A nanobody against the DUF5776 domain-containing protein of Levilactobacillus brevis

Target sequence: MYRDVQFTKQNRRHWYQRQPQTKRPQFVVTGYARTKAGTLRYQIHDVNHHSATDGQRGYITANSKFVMPTYYQTAPKRIKVISPHGVNAYRQINLTQKKRHYRVGTTITVKAIKSYHLTTRLVLSNGTYVTANKILVAKK

Starting nanobody, numbered sequentially along the chain: EVQLVESGGGLVQAGGSLRLFCAASGFDADFLSSAWLRQAPGKRREWVALIDLYGNTNYADSVKDRFTISRDNAKNTVSLQMNSLKPEDTAIYFCARRDVDFRLLWGQGTQVTVSS

Computed backbone of the complex, before any changes:
């Protein structure tokens, strides 16, 4: 992550190491800028609470090779629960009214995916909703 | 709607201890991380302690080795053990938790007053 629109050794604030899906850095885009060469950069707010960069601001590449959606965008047929505390299935799309808890390592069959504001939800065969956040669930 | 409710605040003499609790009102929600922040009179709100999804903790330098954040997954609560309290620790203490949509939820705060 860089402090300004020019990526140089002097302005690099943090080097993000390659990480498994559950530890990948997460960002909220707050704006954009272009370098003197015209290359697009995203201005971001770091939301990675498990790292020293949480709450920090900076610039990252807009190149999709290096960034990916936090939530699944298409329904995987199956997911594995990778959150160490498990995940819940809920009756409501806003993830309220818990119906069931799935432990870490559980494989779950997904029937559909639905959009919900800036996120998506996985829909199970019984009509319940699970987070599509790649920190908590992984395509199997 | 999820509400966070803090408890355990109060008046304590310097050198004493308090334990704060933060409960999610009304249901079992999934959270990515949890934190305690505080705001002293006339000052900006500051981070005190954080616990992530994996149990890794981080503390402000001013409270390190005196405060311990912990999480009870069965009760879905977060607590802050505050030992060796100082008058400088006097503040309103807030619980904050980040949900799986990255929304930051806040409690109303609980007053901690440390007398000399």
């Amino acid at each position: 992550m860089y402090r300004d629109v020019q990526f140089t050794k002097q302005n690099r604030r943090h080097w993000y190491q390659r990480q498994p899906q559950t530890k990948r850095p997460q960002f909220v885009v707050t704006g954009y800028a272009r370098t003197k060469a015209g290359t697009l950069r995203y201005q971001i707010h770091d939301v990675n609470h498990h790292s020293a960069t949480d709450g920090q601001r900076g610039y990252i590449t807009a190149n999709s090779k290096f960034v990916m959606p936090t939530y699944y965008q298409t329904a995987p047929k199956r997911i594995k629960v990778i959150s160490p505390h498990g995940v819940n299935a809920y009756r409501q799309i806003n993830l309220t009214q818990k119906k069931r808890h799935y432990r870490v390592g559980t494989t779950i069959t997904v029937k559909a995916i639905k959009s919900y504001h800036l996120t998506t939800r996985l829909v199970l065969s019984n009509g319940t909703y699970v987070t599509a956040n790649k920190i908590l669930v992984a395509k199997k | 709607e999820v509400q966070l409710v803090e408890s355990g605040g109060g008046l304590v003499q310097a050198g004493g201890s308090l334990r704060l609790f933060c409960a999610a009102s009304g249901f079992d929600a999934d959270f990515l991380s949890s934190a305690w922040l505080r705001q002293a009179p006339g000052k900006r709100r500051e981070w005190v302690a954080l616990i992530d999804l994996y149990g890794n903790t981080n503390y402000a330098d001013s409270v390190k080795d005196r405060f311990t954040i912990s999480r009870d997954n069965a009760k879905n609560t977060v607590s802050l053990q505050m030992n060796s309290l100082k008058p400088e620790d006097t503040a309103i203490y807030f619980c904050a938790r980040r949900d799986v949509d990255f929304r930051l939820l806040w409690g109303q705060g609980t007053q901690v007053t440390v007398s000399s």

All structures and binding outcomes described here are computed predictions rather than measurements.

Variant 1. The binder takes alanine in place of Ser33 in CDR1 and glutamate in place of Asp101 in CDR3. Ser33 rests against target His49, while Asp101 touches target Thr119 and forms a salt bridge with target Arg121. The result is a large predicted loss, with no reliable model of the complex. Glutamate keeps the charge but is longer, so it may fit the salt bridge poorly, although the loss of the serine hydroxyl could also be responsible.

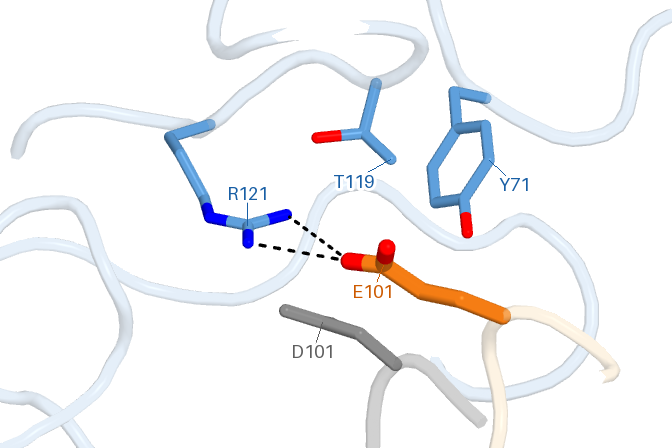
Glutamate in place of Asp101 near target Tyr71, Thr119 and Arg121, with the old side chain gray, the new one orange and target residues blue. Each close-up shows one of several predicted models, with close polar atoms joined by dashes; the text counts only contacts that most of the models share.

Variant 2. In CDR2, histidine goes in place of Asp52, which contacts target His50, and serine in place of Tyr54, which hydrogen-bonds to target Thr22 and lies against Thr22 and Pro84. The pair is expected to reduce affinity sharply. No binding mode is convincing. Serine lacks the reach and flat surface of tyrosine, and histidine removes a negative charge beside a target histidine, so either could be at fault.

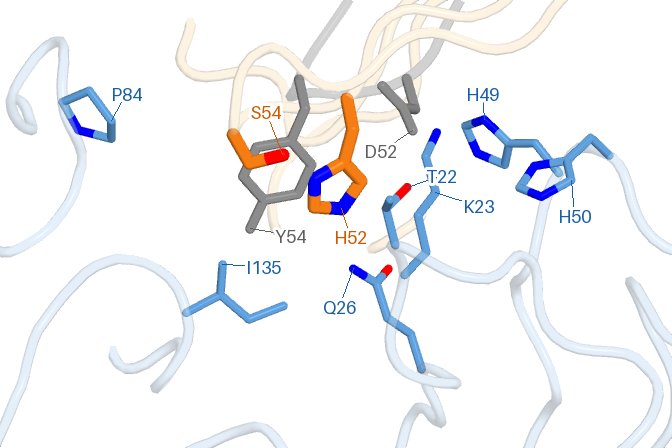
Histidine in place of Asp52 and serine in place of Tyr54, near target Thr22, His49, His50 and Pro84.

Variant 3. This variant has arginine in place of Ser33, the neighbor of target His49, and valine in place of Phe102. That CDR3 ring sits among target Gln26, Val47, Thr70, Tyr71, Asn133 and Ile135. A large predicted loss follows, and the binder cannot be placed with confidence. Valine is probably too small to cover the same surface, though a long, charged arginine may also be hard to accommodate.

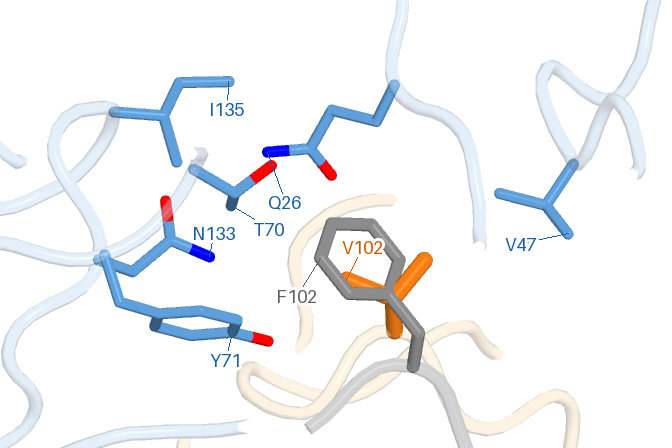
Valine in place of Phe102, among target Gln26, Val47, Thr70, Tyr71, Asn133 and Ile135.

Variant 4. The mutations are asparagine in place of Phe27, a CDR1 residue with no consistent target contact, and tyrosine in place of Leu50, a CDR2 residue touching target His49. Together they are expected to enhance affinity, and this variant becomes the parent sequence. Asn27 only grazes target Lys98, Tyr50 finds no steady partner, and binder Ser33 and Arg98 both lose hold of target His49. These contacts do not explain the gain, and neither mutation can be credited alone.

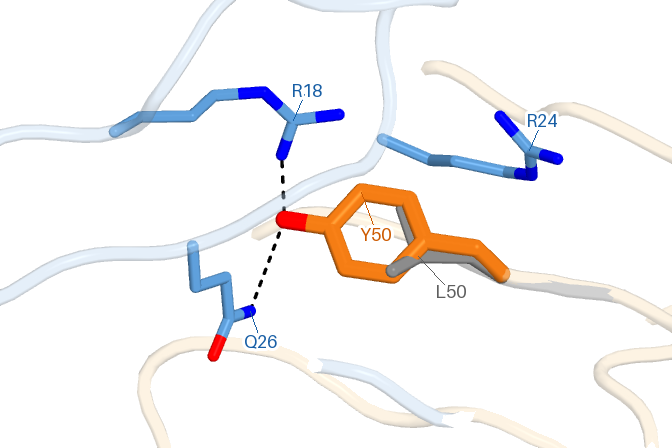
Tyrosine in place of Leu50, shown with target Arg18, Arg24 and Gln26.

Variant 5. Leucine is introduced in place of Ser33, which now has no steady contact with the target. The predicted loss is large. Leu33 just brushes target His49, the binder shifts, and its Asp30 loses a hydrogen bond to the backbone of target Asn88. Since the alanine and arginine variants also fare poorly, serine's small, polar side chain may help to set the local structure, but only leucine is tested alone.

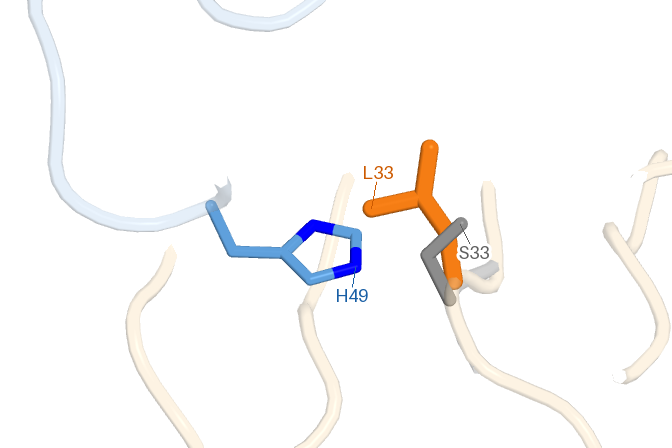
Leucine in place of Ser33, beside target His49.

Variant 6. The single mutation is isoleucine in place of Phe102, whose ring in this parent sequence meets target Thr70, Tyr71 and Ile135. It is expected to reduce affinity. Ile102 touches target Val47 instead and the pose moves, bringing binder Leu53 against target Leu136 but breaking the bond from binder Asp30 to the backbone of target Asn88. Hydrophobicity alone seems insufficient here, probably because a branched chain cannot reproduce the broad face of a ring.

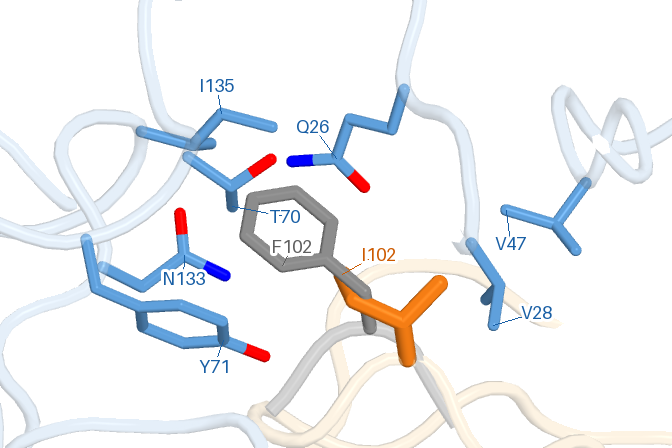
Isoleucine in place of Phe102, near target Val47, Thr70, Tyr71 and Ile135.

Variant 7. Aspartate in place of Asn58, a CDR2 residue without a regular partner, is paired with leucine in place of Phe102, which contacts target Thr70, Tyr71 and Ile135. This gives a predicted loss. Asp58 makes no lasting contact, while Leu102 settles against target Val28 and Val47 in a shifted pose. The resemblance to the isoleucine variant points to the missing ring, though the added charge is not tested separately.

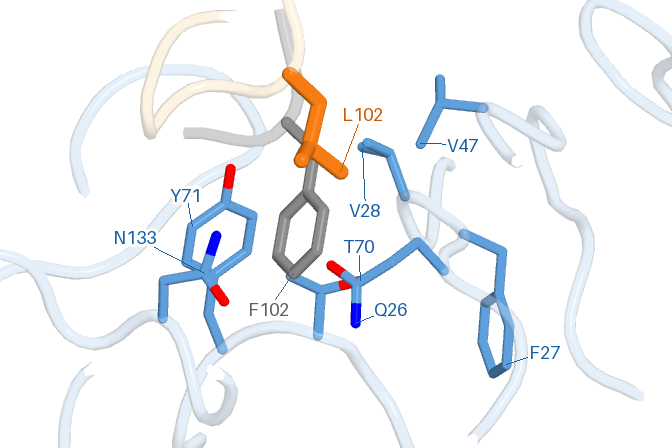
Leucine in place of Phe102, near target Val28, Val47, Thr70 and Tyr71.

Variant 8. Leucine returns in place of Tyr50, along with glycine in place of Asn58. Neither outgoing residue engages the target consistently. Affinity is expected to fall. The new residues make no steady contacts either, but the binder moves, so that its Leu53 gains target Leu136 and its Val100 loses target Thr131. Glycine may loosen the strand leaving CDR2, although the contacts give no clear cause.

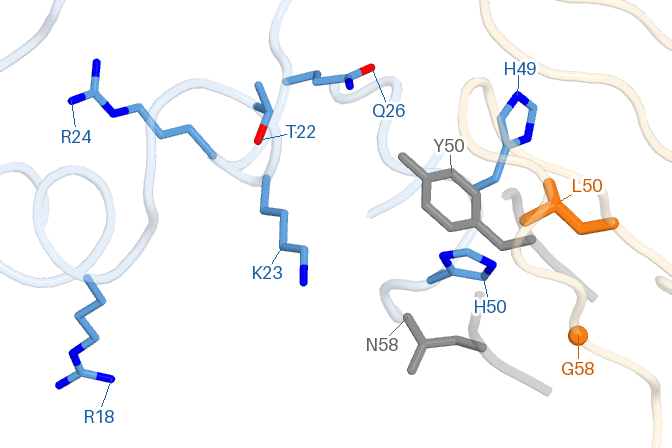
Leucine in place of Tyr50 and glycine in place of Asn58, near target Thr22, Lys23, His49 and His50.

Variant 9. Histidine goes in place of Phe31, a CDR1 residue that skims target His85, and leucine again in place of the unengaged Tyr50. The combination yields a predicted gain and is adopted as the parent sequence. His31 has no steady target contact, but Leu50 now lies against target His49 and His50. Binder Asp30 gains contact with target Val87 and Asn88 and a backbone hydrogen bond to Tyr90, while giving up one bond to Asn88. Binder Asp28 lets go of target Tyr90 and Lys98. Leu50 also appears in variant 8, so the benefit probably depends on its context, whether that is His31 or the retained Asn58.

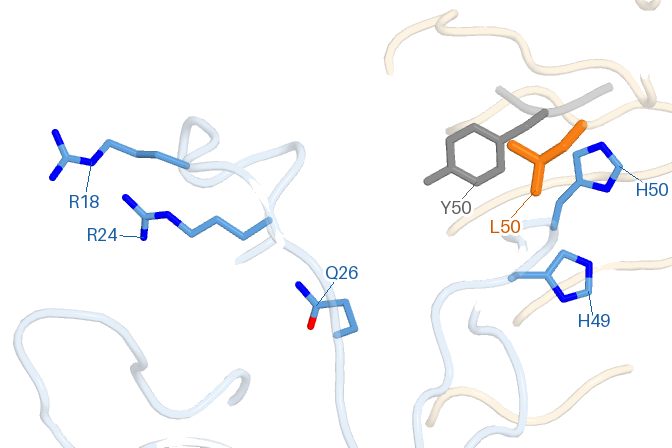
Leucine in place of Tyr50, shown with target Gln26, His49 and His50.

Variant 10. In CDR2, isoleucine is put in place of Leu53, which touches target Ser83, Pro84, His85 and Leu136. This mutation is expected to enhance affinity and is carried into the parent sequence. Ile53 keeps only Ser83 and His85, and binder Asn73 loses its contact with target His85. Added contact therefore cannot explain the gain. Branching closer to the backbone may steady the loop or suit the shape of this surface better.

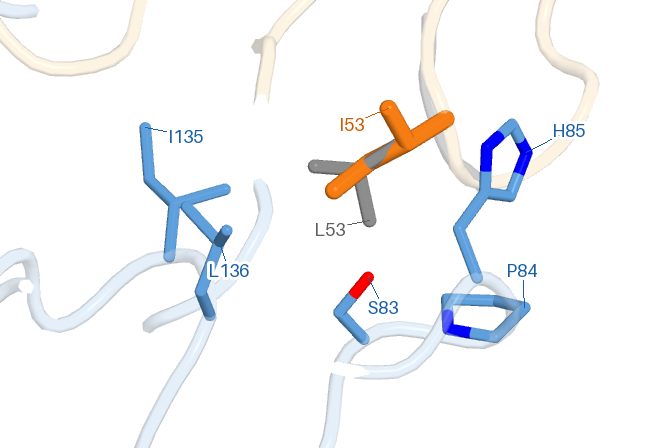
Isoleucine in place of Leu53, beside target Ser83, Pro84, His85 and Leu136.

Variant 11. The binder receives alanine in place of Asp30 and phenylalanine in place of Tyr54. Asp30 nestles against target Val87, Asn88, Tyr90 and Leu136, hydrogen-bonding to Asn88 and Tyr90. Tyr54 covers target Thr22 and Pro84 and bonds to the backbone of Ile82 and Ile135. The outcome is a large predicted loss, and no dependable pose emerges. Both mutations remove hydrogen-bonding groups, a carboxylate and a hydroxyl, which is the likely cause, though their shares are unknown.

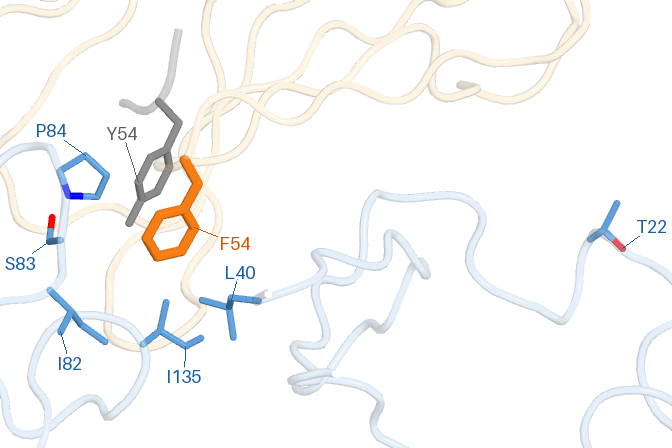
Phenylalanine in place of Tyr54, near target Thr22, Ile82, Pro84 and Ile135.

Variant 12. Tyrosine stands in place of Asp28, a CDR1 residue whose backbone hydrogen-bonds to target Asn88. A predicted loss results. The backbone bond survives and the ring adds no contact, while binder Asp30 no longer rests against target Asn88. The bulk may disturb the loop, or the negative charge may be useful against a target rich in lysine and arginine.

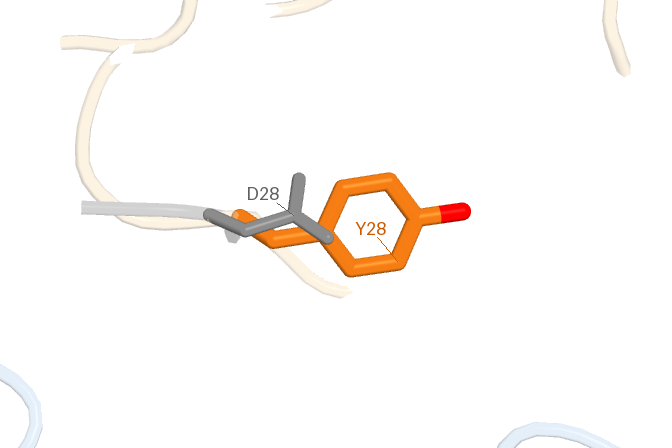
Tyrosine in place of Asp28, with no target residue near enough to be drawn.

Variant 13. In CDR3, isoleucine is used in place of Val100, which touches target Thr131 and Leu136 and makes backbone hydrogen bonds to target Tyr71 and Asn133. This is expected to reduce affinity greatly. Ile100 keeps all those interactions and also reaches target Leu95, but binder Asp101 loses contact with target Thr119. The extra carbon may crowd a snug site, although the contacts hardly account for so large an effect.

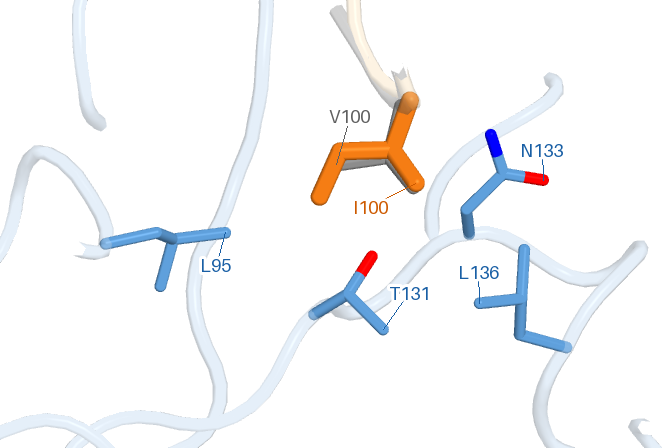
Isoleucine in place of Val100, among target Leu95, Thr131, Asn133 and Leu136.

Variant 14. Methionine in place of Leu32, a CDR1 residue touching target Ile135, accompanies isoleucine in place of Phe102, now in contact with target Gln26, Val47, Thr70 and Tyr71. Predicted affinity drops steeply, and the complex has no trustworthy arrangement. Ile102 is already unfavorable alone in an earlier parent sequence, so the missing ring probably contributes, and the more flexible methionine may add to the loss.

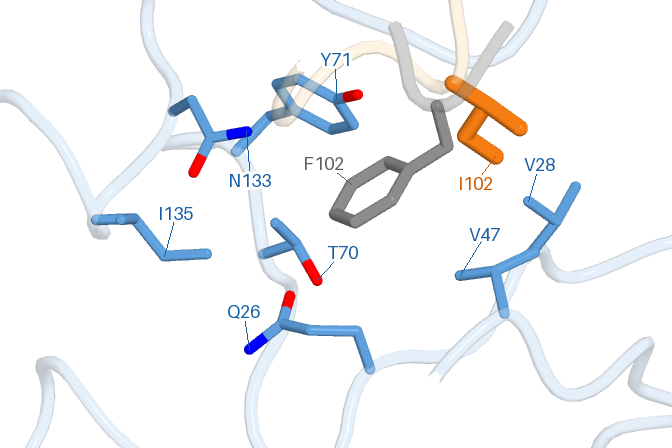
Isoleucine in place of Phe102, shown with target Gln26, Val47, Thr70 and Tyr71.

Variant 15. Asparagine goes in place of Tyr54 and isoleucine in place of Val100. Tyr54 engages target Thr22, Pro84 and the backbone of Ile82 and Ile135, while Val100 engages target Tyr71, Thr131, Asn133 and Leu136. The pair brings a large predicted loss. The binder adopts a different pose, in which Asn54 has no steady partner and Ile100 lies against target His85. Ile100 is damaging alone, and losing the tyrosine as well may be what releases the original arrangement.

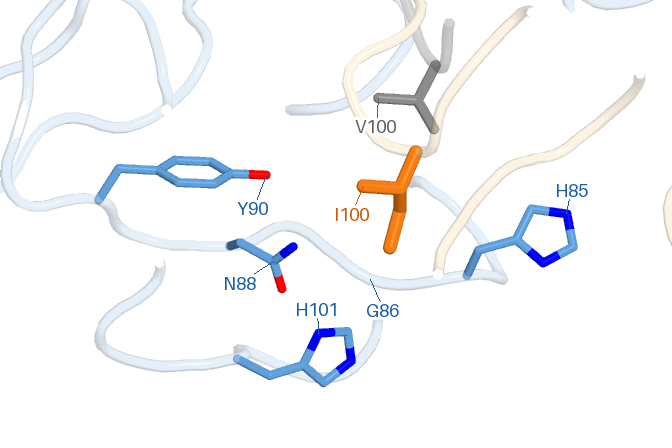
Isoleucine in place of Val100, shown with target His85, Gly86, Asn88 and Tyr90.

The best design overall is variant 10, a large predicted gain over the start with a confidently modelled interface. It carries Asn27, His31 and Ile53, with position 50 back at its original leucine.

Final nanobody: EVQLVESGGGLVQAGGSLRLFCAASGNDADHLSSAWLRQAPGKRREWVALIDIYGNTNYADSVKDRFTISRDNAKNTVSLQMNSLKPEDTAIYFCARRDVDFRLLWGQGTQVTVSS

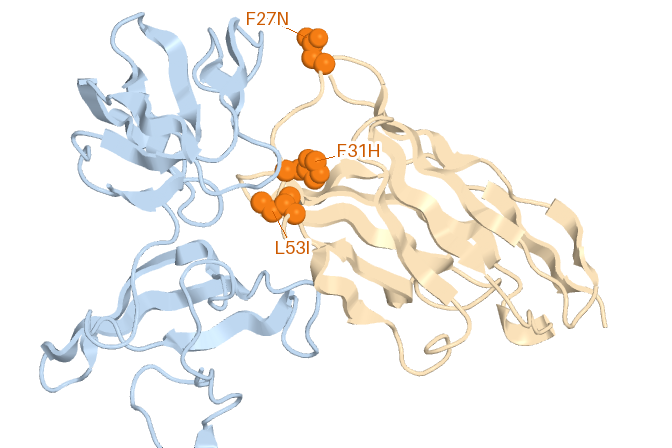
The final complex, with the target pale blue, the binder pale orange and side chains that differ from the start as orange spheres.

For this target, the predictions favor a closely fitted CDR3. Binder position 102 calls for a ring, with phenylalanine facing target Gln26, Val47, Thr70 and Tyr71. Position 100 prefers compact valine, whose backbone bonds to target Tyr71 and Asn133. Aspartate at 101 supplies the salt bridge to target Arg121, and arginine at 98 bonds to target His49.

In CDR2, the models favor isoleucine at 53 against target Ser83 and His85, and tyrosine at 54, which offers both a ring for target Thr22 and Pro84 and a hydroxyl for the target backbone. Leu50 and Asn58 together cover target His49 and His50. In CDR1, the models favor serine at 33 and aspartates at 28 and 30, along the target stretch from Val87 to Tyr90. The evidence for Asn27, Asp30, His31, Leu50, Tyr54, Asn58 and Asp101 is less direct, since each is changed only alongside another residue.

The predictions argue against aliphatic residues at 102, extra bulk at 28, 33 or 100, and removing the polar groups at 30 and 54 together. Even conservative mutations can move predicted affinity substantially, and more contacts do not reliably mean a better design.